# Reviewing a minibinder against an integrase zinc-binding domain-containing protein

The binder covered a largely helical surface, mixing nonpolar and charged side chains and bordered by loops and short strands, on an integrase zinc-binding domain-containing protein from Coprinopsis marcescibilis. The design was a 92-residue, four-helix minibinder that made most of its contacts through its second helix.

Target sequence: MISLENEDSPQGISVPEIIQGQYNKCRFFRTVVHNPHQYKNFDLENDLLYMKLEDGRRVLAIPECKFNGRNIREIIIGEAHSLLAHLGTRKTLDYLTDHVWWKKIGQ

Starting design: SSALKEFVKYLRNFLSDFSPSLGEIIMFLINIILQYKVAGSISKKDVQRLMKEFVRSVGKRRGISDADVEKKLKEVDDNADEIYEMVKKFLQ

Backbone model:
Amino acid sequence: MISLENEDSPQGISVPEIIQGQYNKCRFFRTVVHNPHQYKNFDLENDLLYMKLEDGRRVLAIPECKFNGRNIREIIIGEAHSLLAHLGTRKTLDYLTDHVWWKKIGQ
Amino acid sequence: SSALKEFVKYLRNFLSDFSPSLGEIIMFLINIILQYKVAGSISKKDVQRLMKEFVRSVGKRRGISDADVEKKLKEVDDNADEIYEMVKKFLQ
């Protein structure tokens, strides 16, 4: 249900806002954040971790964290899959990996 | 399905000079869905905020000038009613 009375909502909700500052909850990303000189293919910007691709693009690293009792990675995959299926496309991972990353994302 | 395809076409046209990929559009749509499902509602201001984040993100990746990005952000505001109607149809 969409309500116009909520036009002044004080809280923004998006993937970056949900995961911002959540990297310490994931062993690998905690290591990356604490050892920036050993992980030069990562940049930390405004408490968001980005992995640099060889072509100069950056992808947002998604930590393993829960949002409303669900794994955020599962939410991203599930919503992306649903949208792509409705658009007649079967390669969810190919489209996702242009924008997000985590260890073993393809598994 | 028709509303989703219509919104994707709208976004590609609105941002034709930025050439957003389908993946970028999908990430934007996920953020719309998250705002709606988590807050229980989505306002025109929410849509404008998310759309502007989308424009800035695509512009940065494409090396679009700050001036052209700002011009598009003003177009988001100028077309906010239309964008919001598209979002409402998408979320039905």

All structures and outcomes here were predicted by a model, not measured, and real binding may differ. Each variant was built on, and compared with, the current lead, initially the starting design. Mutations always refer to the binder.

## 1. L34F and D46Q

This variant ranked worse. In helix 2, L34 had only grazed the target, whereas phenylalanine settled against its V15, I18, F67, I72 and I75. Position 46 in helix 3 stayed marginal, and the binder's R61 lost its hydrogen bond to target H99. The added nonpolar contact brought no net benefit, though neither mutation could be blamed alone.

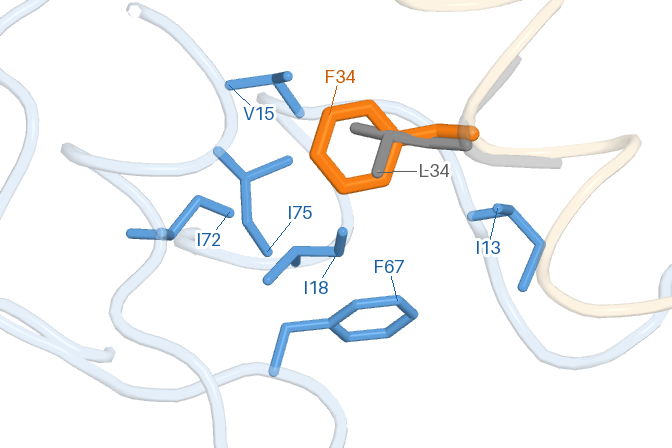
L34F near target V15, I18, F67 and I75, with the old side chain gray, the new one orange and target residues blue. Only one of the repeated predictions is pictured each time, with dashes for its possible hydrogen bonds; the description keeps to bonds found in a majority of the models.

## 2. S1N and L34W

The pair ranked far worse, and the model could not place the binder reliably. The N-terminal serine had merely brushed target H86. Tryptophan may have been too bulky for the space beside target V15, I18 and I75, although its effect was not isolated.

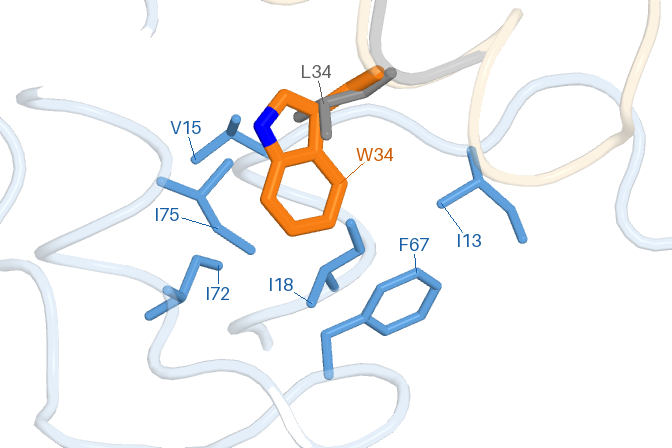
L34W with target I13, V15, I18 and I75.

## 3. M27Q and Q35M

These helix 2 mutations ranked far worse, leaving no dependable model of the complex. M27 had rested against target H99 and V100, while Q35 had hydrogen-bonded to the backbone of target I13. Making a nonpolar contact polar and removing a hydrogen-bonding amide were both plausible causes.

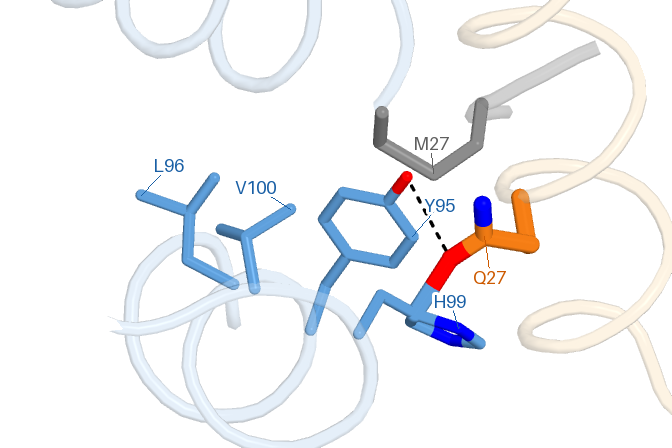
M27Q with target Y95, L96, H99 and V100.

## 4. R61Q and L91M

The ranking was essentially unchanged. At position 61 in helix 3, glutamine traded arginine's hydrogen bond to target H99 for one to the target's R58 backbone and lay against its R57, perhaps an even exchange. Position 91 in helix 4 had no lasting target contact with either side chain.

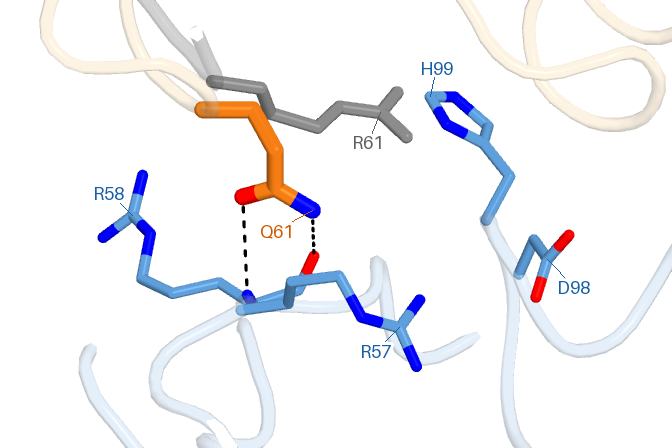
R61Q with target R57, R58, D98 and H99.

## 5. Q35M and E53D

This combination ranked far worse, and its binding arrangement was uncertain. E53 in helix 3 had sat near the like-charged target E17, and aspartate kept that charge. Q35M had now appeared in two severe setbacks, suggesting that the glutamine's bond to target I13 mattered, though it was never changed alone.

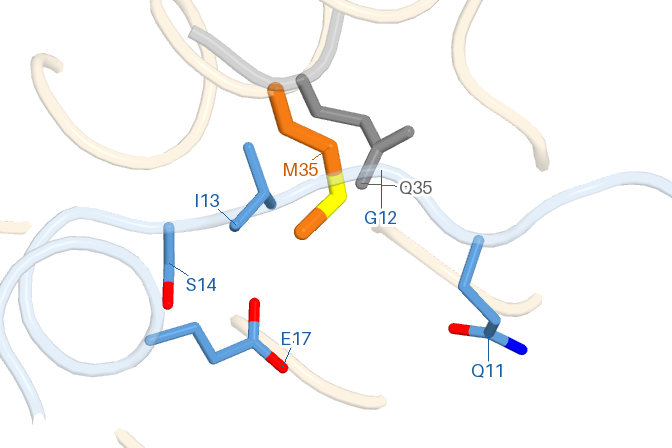
Q35M with target G12, I13 and S14.

## 6. R61N

On its own, R61N ranked better and became the current lead. Asparagine gave up the hydrogen bond to target H99, instead touching target R57 and bonding to the R58 backbone. A short, neutral amide may have suited this arginine-bearing strand. Glutamine had made similar contacts without a gain, however, so the contacts did not fully explain the result.

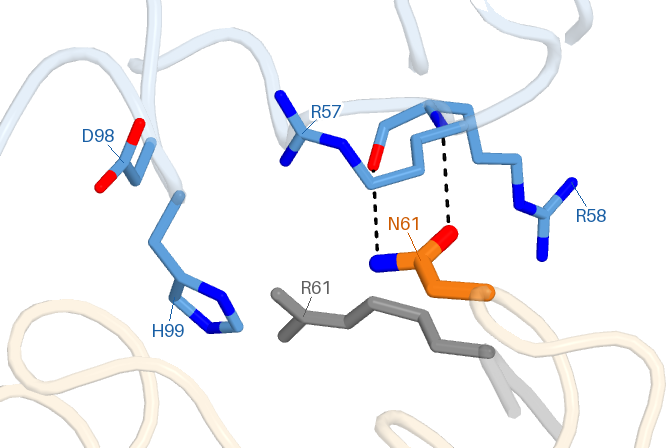
R61N with target R57, R58, D98 and H99.

## 7. G23T

Threonine at this helix 2 position ranked worse. Glycine had made only faint contact with target Y95 and H99; threonine hydrogen-bonded to the Y95 backbone and pressed against Y95, L96, D98 and H99. Those contacts did not account for the decline, but a branched side chain may have crowded a close approach between the helices.

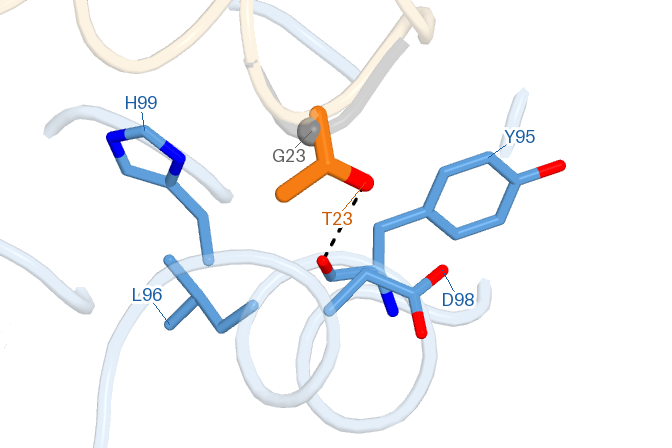
G23T with target Y95, L96, D98 and H99.

## 8. E24A and K60R

Together these ranked better, and both were carried forward. Alanine in helix 2 kept the contact with target H99. In helix 3, arginine preserved the salt bridge to target E45 and lay against Y50, rather than near the positive R58 as lysine had. The binder's E53 and S57 also gained hydrogen bonds to target S14 and H99, respectively. Helix 3 may have seated more comfortably, but the credit could not be divided.

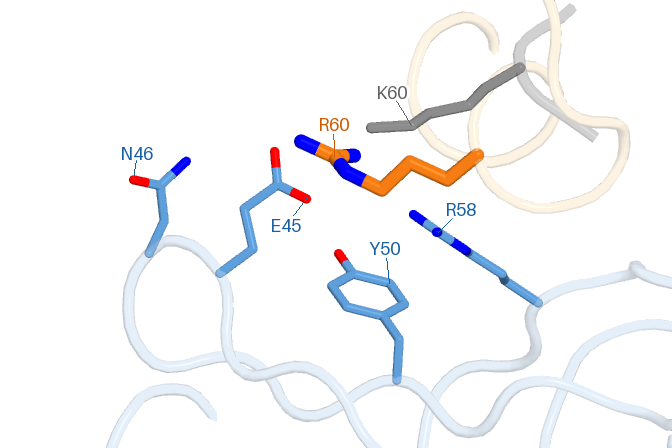
K60R with target E45, Y50 and R58.

## 9. D46S and E53Y

The variant ranked level with the current lead. Position 46 remained out of steady reach of the target. Tyrosine at 53 still touched target P16, shedding both the hydrogen bond to S14 and the charge near E17. That loss and that relief may have cancelled out.

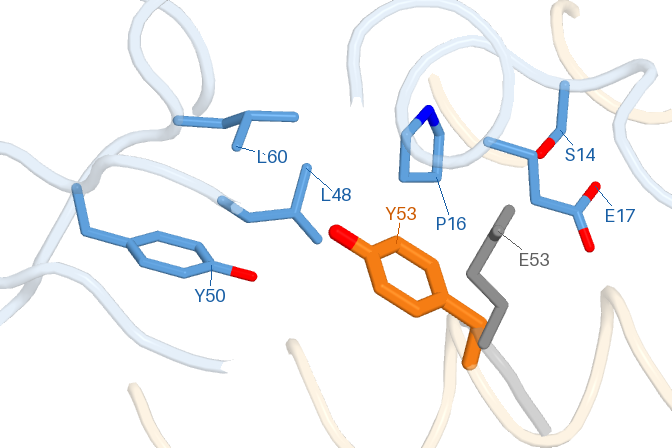
E53Y with target S14, P16 and E17.

## 10. I33R and V38Y

With these helix 2 mutations the design ranked better, becoming the current lead. Arginine kept isoleucine's contact with target L83 and took over the salt bridge to E79 from the binder's K37, which ended up near target R70. Its long stem and charged tip seemed suited to this border between nonpolar and acidic surface. Tyrosine touched target F67 and N68, where valine had touched I13 and F67. Either mutation could have driven the gain.

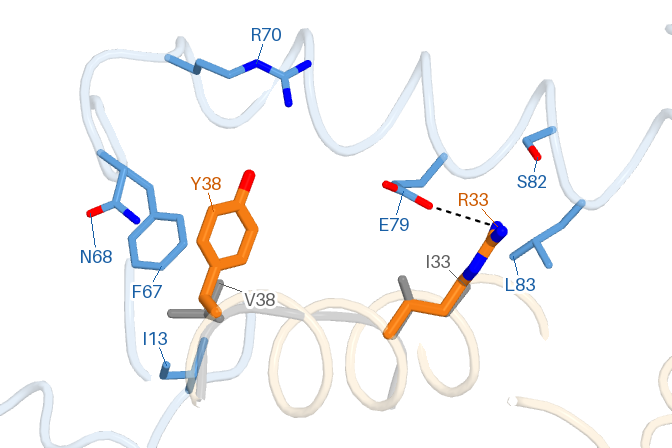
V38Y and I33R with target F67, N68, E79 and L83.

## 11. M27W and R33I

This pair ranked far worse. Tryptophan met the same target residues as methionine (V15, I76, H99 and V100), but its rigid ring may have fitted poorly: the binder's A24 lost contact with target H99, and its I30 with target I76. Restoring I33 handed the salt bridge with target E79 back to K37, and may also have contributed.

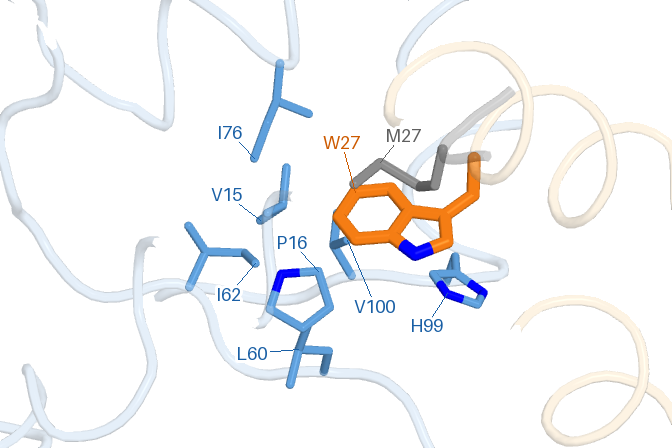
M27W with target V15, I76, H99 and V100.

## 12. Q35G and E53D

The result ranked far worse than the current lead. Glycine still bonded to target I13, now backbone to backbone, but probably made helix 2 less stable. The shorter aspartate lost E53's contacts with target S14 and P16, and the binder's M27 and I30 both left target I76. As in variant 5, the two positions could not be disentangled.

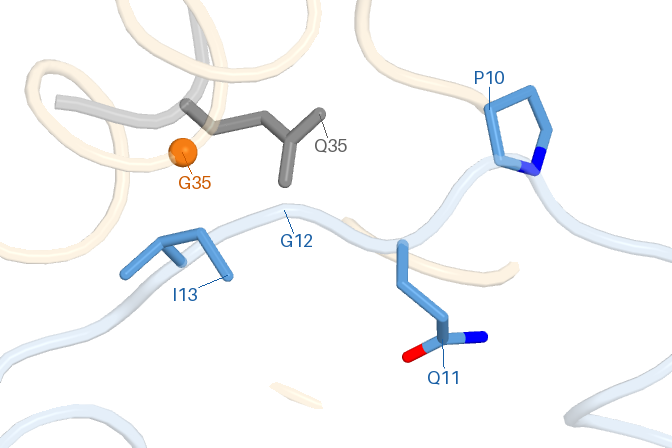
Q35G with target Q11, G12 and I13.

## 13. I26L and E53Q

These made no appreciable difference to the ranking. Leucine in helix 2 held on to target L83 and L84 but lost A80, suggesting some tolerance in nonpolar shape. Glutamine retained the contacts with target S14 and P16 without placing a negative charge near E17.

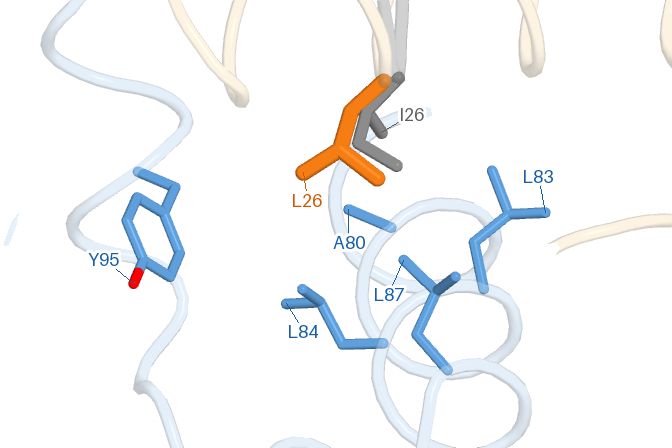
I26L with target A80, L83 and L84.

## 14. N61H and D66E

The design ranked worse with this pair. In the current lead, N61 hydrogen-bonded to the backbone of target R58 and D98. Histidine kept the D98 bond and touched R57 and H99, but lost its bonding to R58. Since position 66 in helix 4 had no steady target contact, that loss was the likelier cause.

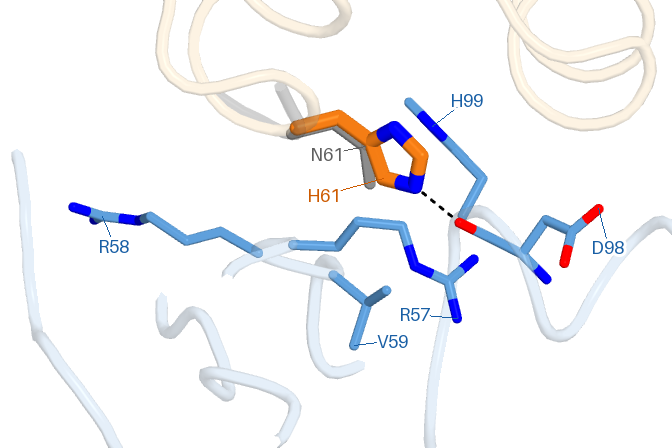
N61H with target R57, R58, D98 and H99.

## 15. E53Q

Alone, E53Q ranked about the same. Glutamine again bonded to target S14 and rested on P16, so repulsion from target E17 had apparently cost little. This also implied that I26L had been roughly neutral.

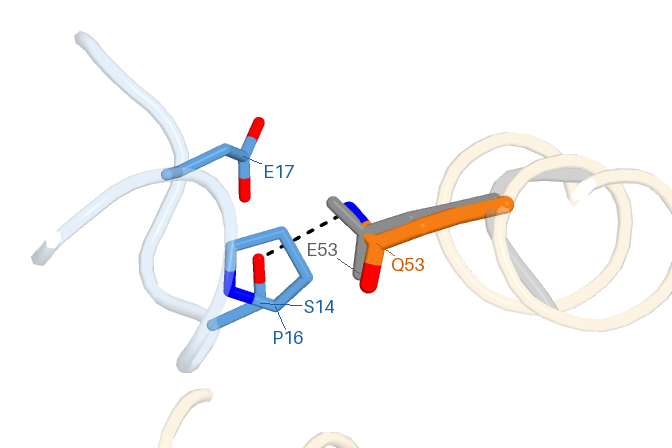
E53Q with target S14, P16 and E17.

## 16. K37R

The ranking held steady with K37R. Lysine in helix 2 had been near the like-charged target R70, whereas arginine formed a salt bridge with target E79. The binder's R33 already paired with that glutamate, which may explain why another partner added little.

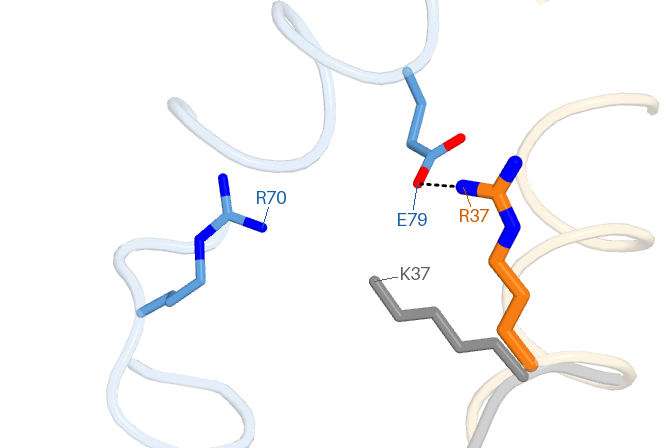
K37R with target R70 and E79.

## 17. R33Y and R60N

This variant ranked worse. Tyrosine still touched target L83 and asparagine still touched target Y50, but the respective salt bridges to E79 and E45 disappeared. The binder's F90 also left target L83. Losing the charge pairs probably mattered, though their separate weights were unknown.

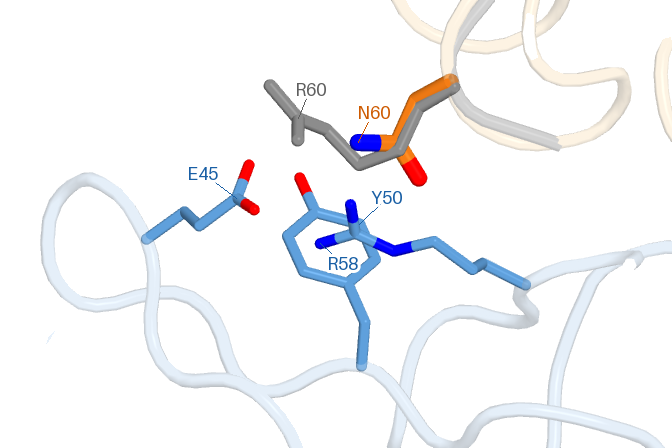
R60N with target E45, Y50 and R58.

## The resulting design

The best design was variant 10, carrying E24A, I33R, V38Y, K60R and R61N. It ranked far better than the start, and its interface was predicted with confidence.

Final design: SSALKEFVKYLRNFLSDFSPSLGAIIMFLINIRLQYKYAGSISKKDVQRLMKEFVRSVGRNRGISDADVEKKLKEVDDNADEIYEMVKKFLQ

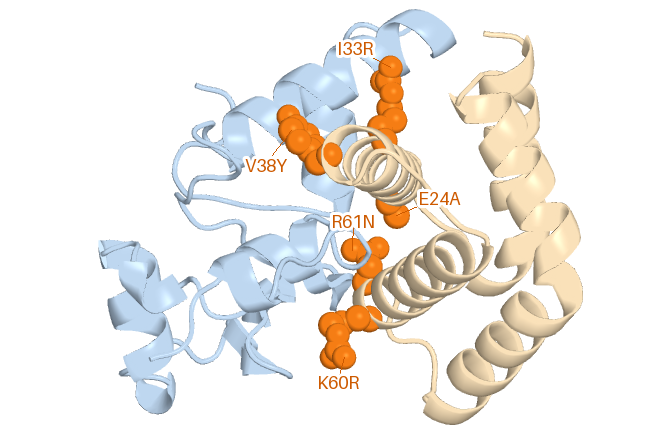
The final complex, with the target pale blue, the binder pale orange and side chains that differ from the start as orange spheres.

## What this target wanted

The predictions favored a nonpolar centre on helix 2, with I26, M27 and I30 covering target V15, I76, A80, L83, L84 and V100. Binder L4 and F90 extended this cover to target L87 and L83. Position 26 accepted leucine, but the preferred designs kept flexible methionine at 27, glycine at 23 and leucine at 34.

Around that centre, they favored amides that bonded to target backbone: N31 to V15, Q35 to I13, and N61 to R58 and D98. Arginines at 33 and 60 paired with target E79 and E45 while touching L83 and Y50. Alanine at 24 and tyrosine at 38 accompanied gains without being tested alone. Position 53 tolerated glutamate, glutamine or tyrosine, each reaching target P16.

The changes to avoid, on these predictions, were threonine at 23 and, more tentatively because they came in pairs, aromatics at 34, glutamine or tryptophan at 27, replacement of Q35, aspartate at 53, histidine at 61 and removal of the two arginines. Extra contacts alone were an unreliable guide to a better ranking.